What a nanobody needs to hold a helical face of an HPt domain

The nanobody discussed here covers a face built from helices on an HPt domain-containing protein from Rhodobacterales. That face has a greasy middle of aliphatic and aromatic side chains, edged by acidic, basic and amide groups. HPt domains are best known for passing phosphoryl groups along bacterial signalling pathways. Structures and outcomes alike come from computation: the verdicts on binding reflect how good each interface was predicted to be, and no experiment stands behind them.

Target sequence: MAPVERPAMNTAQIETLCCDLGPNAAEDVVCRAMEELAQRLCIIQRQASAGPQEDMHKGLKALAAIADQIGLCTLSRVAHDVMTCIEYGDRVAEAATLARLTRTGERSLTELWDISAFSL
Starting nanobody sequence: QVQLVESGGGLVQAGGSLRLSCAASGSIDNPFMTGWYRQAPGKQRELVAAIFLGGIIKYADSVKGRFTLSRDNAKNTVYLQMNSLKPEDTAVYYCNVIDPGNYWGQGTQVTVSS

Numbering simply counts along each chain, without an antibody scheme. In the starting model, the binder's Phe32 (CDR1) sat on the target's Ala38, Leu41, Cys42, Glu106 and Leu109. CDR2 covered Leu109, Thr110 and Trp113, with binder Lys58 paired to target Asp114. CDR3 ran along Glu35, Ala38, Gln39, Cys42, Ile43 and Arg46. From the framework, Tyr37 hydrogen-bonded to Glu35, and Leu47 packed against Cys31, Met34 and Trp113.

The first candidate carried Phe52Trp in CDR2. Phe52 lay against Leu109 and Thr110 of the target, so this substitution kept an aromatic ring but enlarged it. It was expected to reduce affinity greatly, and the parent stayed as it was. The model no longer placed the complex with confidence, which leaves no new contacts to read. The extra bulk was probably too much for this spot.

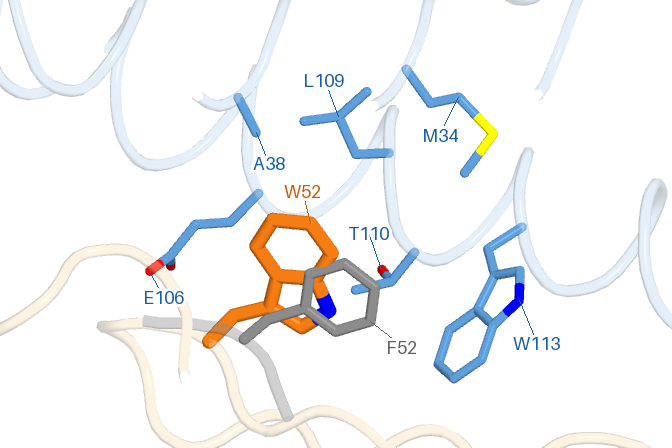
Close-up of Phe52Trp, with the old side chain in gray, the new one in orange and target residues including Leu109, Thr110 and Trp113 in blue. The close-ups each come from a single predicted structure, whose polar contacts are dashed; only those that persist from model to model count as bonds in the text.

Next came Gly54Leu, also in CDR2. Gly54 had no side chain to offer and only brushed the target's Glu106. Affinity was expected to stay about the same, so the parent was kept. Leu54 did gain contacts, packing on Thr102, Arg103 and Glu106, with a hydrogen bond from its backbone to Glu106. These residues are polar or charged, so a greasy side chain probably gained little from them.

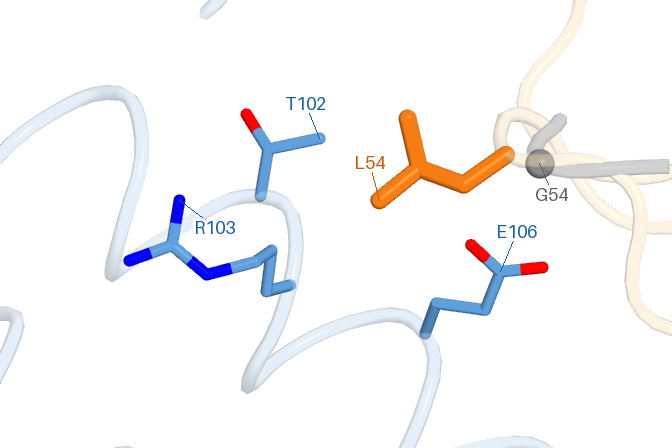
Close-up of Gly54Leu beside target residues Thr102, Arg103 and Glu106.

Asp99Val changed a charged CDR3 residue. Asp99 formed a salt bridge with the target's Arg46, and valine is similar in bulk but uncharged. A large loss of affinity was expected, and the parent remained unchanged. No trustworthy placement of the complex came back. The likely reason is that valine cannot answer the positive charge of Arg46.

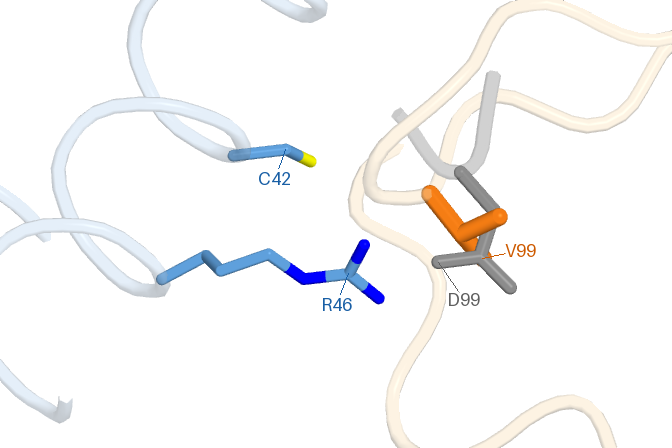
Close-up of Asp99Val near target residues Cys42 and Arg46.

Ile98Thr was the next substitution in CDR3. Ile98 packed against Glu35, Ala38 and Gln39, a patch that mixes polar and nonpolar groups. The candidate was expected to neither enhance nor reduce affinity noticeably, and the parent was retained. Thr98 touched the same three residues, while the binder's Met33 picked up a contact with Glu35. Threonine is close to isoleucine in width and partly polar, which may be why this patch tolerated it.

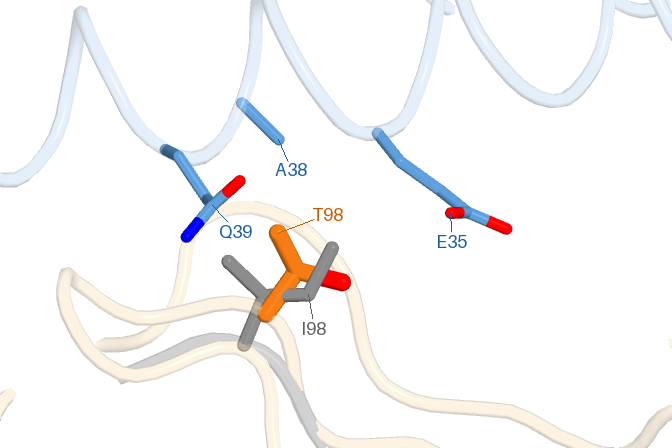
Close-up of Ile98Thr against target residues Glu35, Ala38 and Gln39.

Asn102Phe followed, near the end of CDR3. Asn102 packed on the target's Gln39, and the substitution put a large, nonpolar ring in place of a small amide. It was expected to reduce affinity by a wide margin, so the parent stood. The predicted complex lost its definition. A bulky ring probably suits this polar neighbourhood poorly.

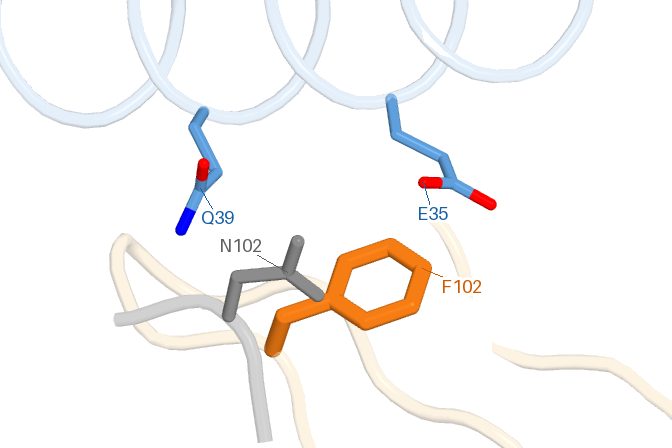
Close-up of Asn102Phe near target residues Glu35 and Gln39.

Pro100Leu altered the CDR3 residue whose backbone hydrogen-bonded to Gln39 and whose side chain packed on Cys42 and Ile43. This one was expected to enhance affinity, by a clear step, and it became the new parent. Leu100 kept all of those contacts and added packing on Arg46. Elsewhere, the binder's Gln44 gained a hydrogen bond to the backbone of target Asn24, while Leu47 let go of Met34. Leucine's longer, flexible side chain probably covers this patch more fully than proline's compact ring.

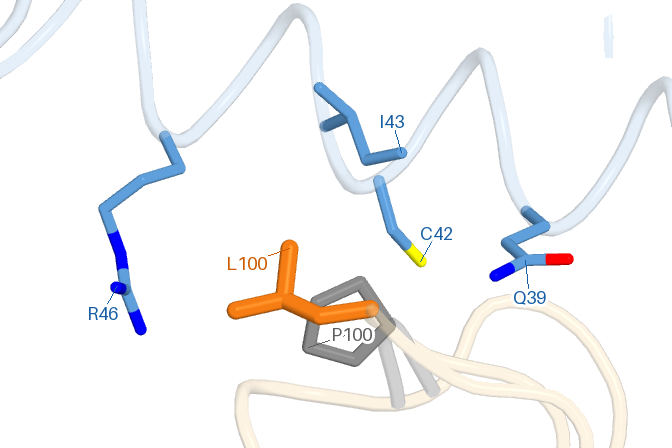
Close-up of Pro100Leu with target residues Gln39, Cys42, Ile43 and Arg46.

With Leu100 in place, Asn102Tyr was tried. In this parent, Asn102 was modelled with a hydrogen bond to the target's Glu35. Tyrosine is much larger but, unlike phenylalanine, carries a hydroxyl. Affinity was expected to fall sharply, and the parent was kept. Again there was no reliable arrangement to inspect. Since the hydroxyl did not rescue the position, size is the likelier problem.

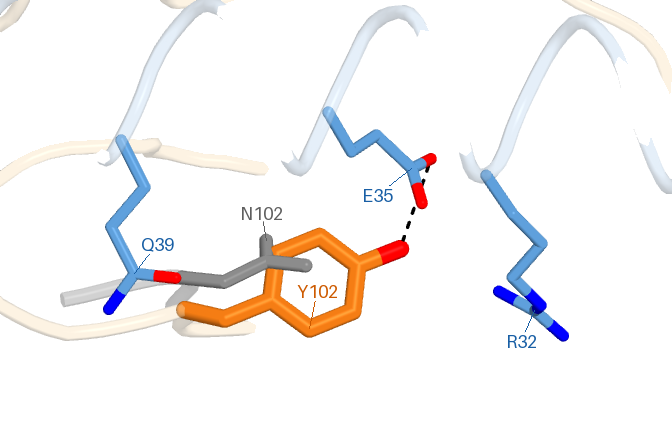
Close-up of Asn102Tyr near target residues Arg32, Glu35 and Gln39.

Lys58Asn shortened a CDR2 side chain and removed its charge. Lys58 packed on Thr110 and Trp113 and made a salt bridge with Asp114 of the target. The substitution was expected to reduce affinity heavily, leaving the parent in place. The interface could not be modelled with any assurance. Asparagine is too short to cover as much surface and has no positive charge to offer Asp114, so either loss might be to blame.

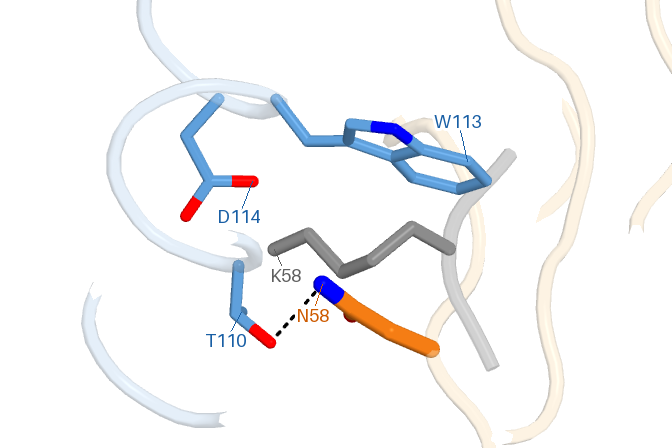
Close-up of Lys58Asn near target residues Thr110, Trp113 and Asp114.

In Ala50Ile, a small CDR2 residue that packed on the target's Trp113 became a larger aliphatic one. No real change in affinity was expected, and the parent was not replaced. Ile50 still packed on Trp113, and the binder's Met33 gained a contact with Ala38. The added bulk was evidently accommodated, but it reached no additional target residue.

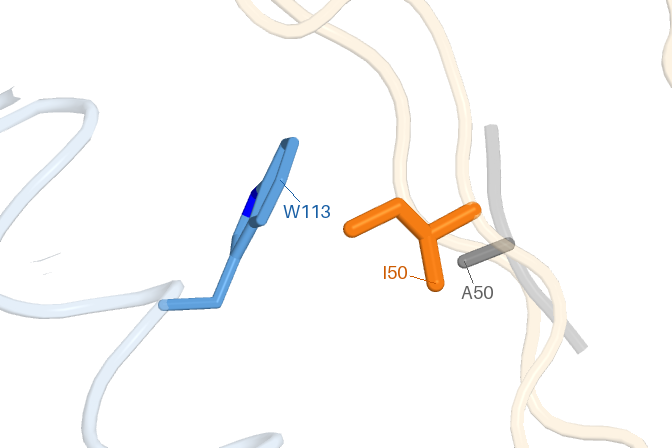
Close-up of Ala50Ile against target residue Trp113.

Ile56Leu was a subtle exchange, with the same atoms in a different branching pattern. Ile56 in CDR2 packed on Glu106 and Thr110 of the target. Even so, the candidate was expected to reduce affinity greatly, and the parent held. The complex was no longer confidently placed. Greasiness barely differs between the two residues, so side-chain shape is the likeliest cause, though no contacts are available to confirm it.

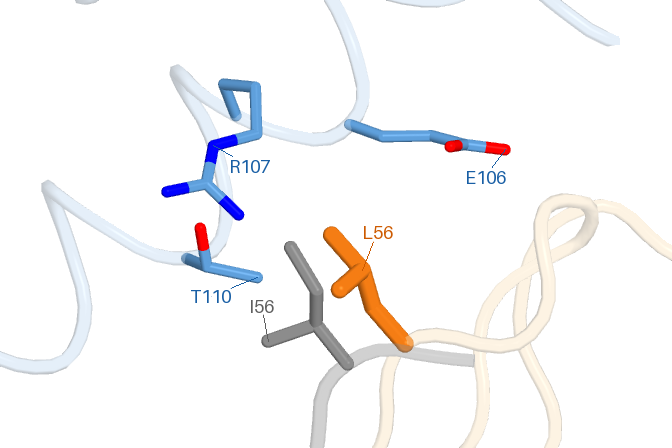
Close-up of Ile56Leu near target residues Glu106, Arg107 and Thr110.

Phe32Val trimmed a broad CDR1 ring to a small aliphatic group. In the parent, Phe32 lay across Ala38, Leu41, Cys42, Gly105, Glu106 and Leu109. A plain reduction in affinity was expected, and Phe32 stayed. Val32 reached only Ala38 and Cys42. Gln44 also lost its hydrogen bond to the Asn24 backbone, and Glu46 of the binder sat near the like-charged Glu27. The smaller side chain probably left too much of the greasy surface uncovered.

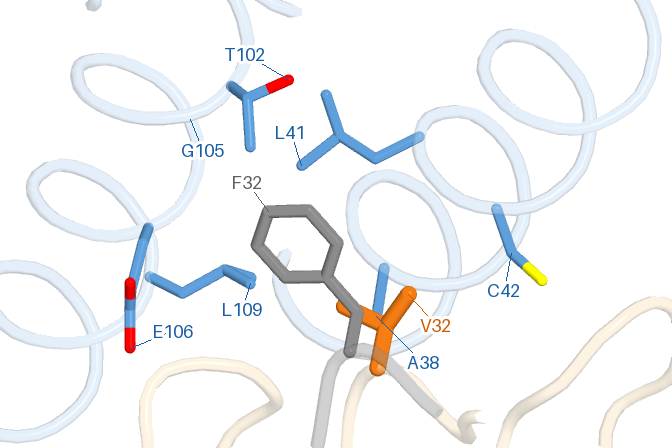
Close-up of Phe32Val with target residues Ala38, Leu41, Cys42, Thr102, Gly105, Glu106 and Leu109.

Ile98Met returned to the CDR3 position that packed on Glu35, Ala38 and Gln39. Methionine is also nonpolar, but longer and unbranched. Affinity was expected to drop a great deal, so the parent was unchanged. The model gave no dependable pose. As threonine had been tolerated here, the longer side chain may be what this spot rejects.

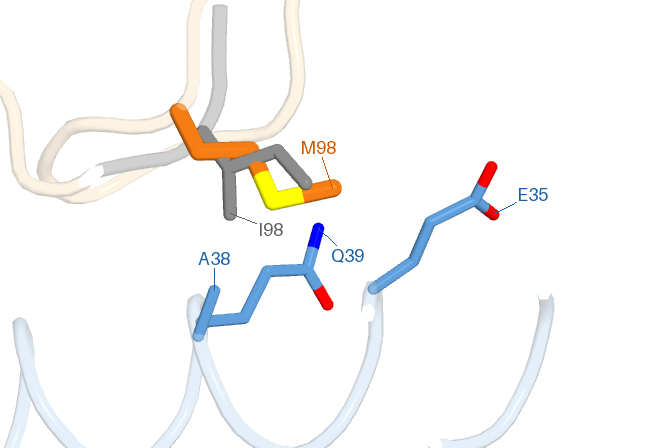
Close-up of Ile98Met near target residues Glu35, Ala38 and Gln39.

Phe52Ile tested the CDR2 ring from the other direction, replacing it with a smaller aliphatic side chain. Phe52 now packed on Glu106, Leu109 and Thr110. This candidate, too, was expected to reduce affinity severely, and the parent kept its phenylalanine. Confidence in the placement disappeared. Isoleucine probably fills the space less well than a flat ring does.

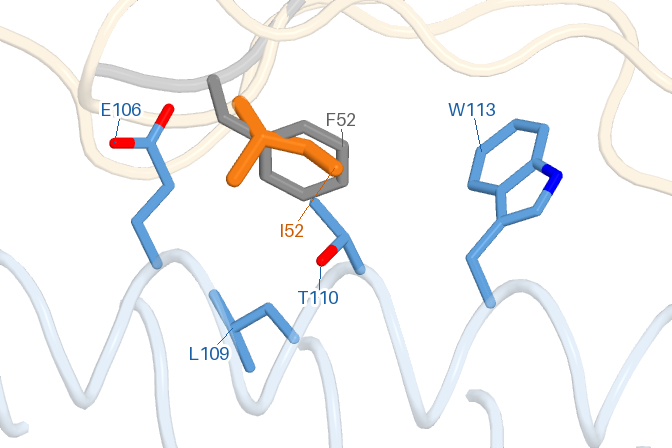
Close-up of Phe52Ile, laid onto the earlier design's pose, near target residues Glu106, Leu109, Thr110 and Trp113.

Gly101Asn gave a side chain to a CDR3 glycine that only grazed the target's Gln39. The substitution was expected to enhance affinity clearly, and it joined Leu100 in a new parent. Yet Asn101 made no more of Gln39 than glycine had, and the binder's Arg45 lost a salt bridge with Glu35. The contacts do not explain the gain.

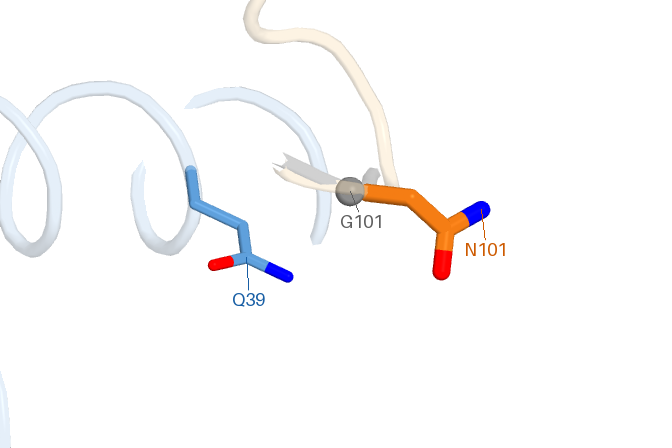
Close-up of Gly101Asn beside target residue Gln39.

Phe32Trp then enlarged the CDR1 ring that covered Ala38, Leu41, Cys42, Gly105, Glu106 and Leu109. It was expected to enhance affinity, again by a clear step, and was carried forward with Leu100 and Asn101. Trp32 kept most of those contacts, gave up Leu109, and added Thr102 and Gln45, the latter with a hydrogen bond. Asn30 of the binder also hydrogen-bonded to Gln45. Tryptophan offers a broad surface plus a polar group, which probably suits a greasy patch with an amide at its edge.

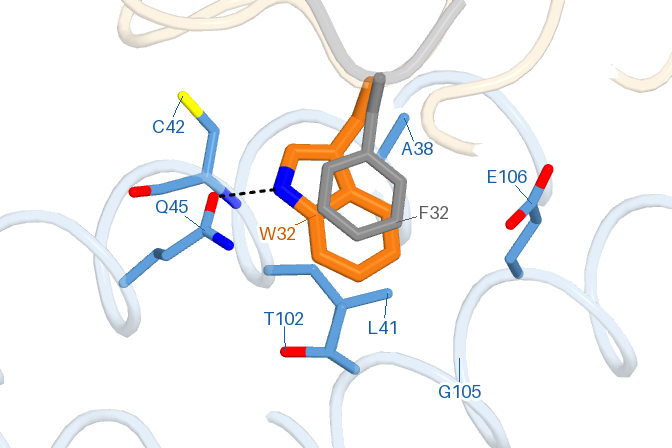
Close-up of Phe32Trp with target residues Ala38, Leu41, Cys42, Gln45, Thr102, Gly105 and Glu106.

Leu100Pro put the original proline back into this parent. Leu100 hydrogen-bonded through its backbone to Gln39 and packed on Cys42, Ile43 and Arg46. The reversal was expected to reduce affinity greatly, and Leu100 was retained. Pro100 preserved every one of those contacts, but Trp32 lost its packing on Gln45 and Asn102 its hydrogen bond to Glu35. The damage appeared away from position 100 itself, and the contacts do not show how it arose.

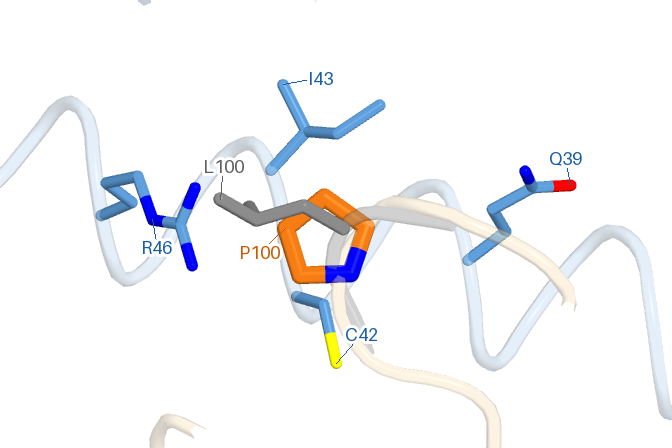
Close-up of Leu100Pro with target residues Gln39, Cys42, Ile43 and Arg46.

The overall best was therefore the parent carrying Phe32Trp + Pro100Leu + Gly101Asn, which was expected to bind far more strongly than the starting nanobody.

Best nanobody sequence: QVQLVESGGGLVQAGGSLRLSCAASGSIDNPWMTGWYRQAPGKQRELVAAIFLGGIIKYADSVKGRFTLSRDNAKNTVYLQMNSLKPEDTAVYYCNVIDLNNYWGQGTQVTVSS

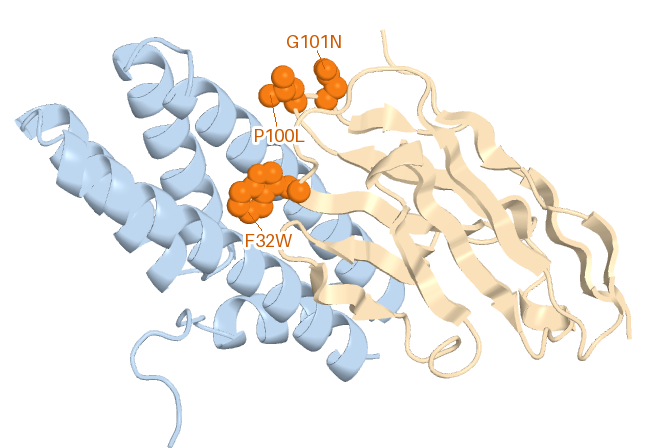
The whole final complex, with the target in pale blue, the binder in pale orange and the side chains that differ from the start as orange spheres.

For this target, the predictions favor a broad aromatic at position 32, over the greasy patch around Ala38, Leu41 and Cys42: tryptophan ranked above phenylalanine, and valine below it. Position 52 favored phenylalanine itself, since both a larger ring and a smaller aliphatic failed. At position 56, isoleucine was preferred to leucine. Position 58 called for lysine, facing Asp114 and Trp113.

In CDR3, leucine was favored over proline at 100 in both backgrounds tried. Position 98 accepted isoleucine or threonine but not methionine, and position 102 wanted its small amide rather than a large ring. Asparagine at 101 helped for reasons the contacts do not reveal. An acidic group near Arg46 also seems worthwhile: removing Asp99 was costly in the starting design, although in the final model it was Asp29 that paired with Arg46. Positions 50 and 54 tolerated extra aliphatic bulk without gaining from it. The things to avoid are lost charge opposite Asp114 or Arg46, oversized rings at 52 and 102, and the assumption that more contacts always mean a better predicted binder.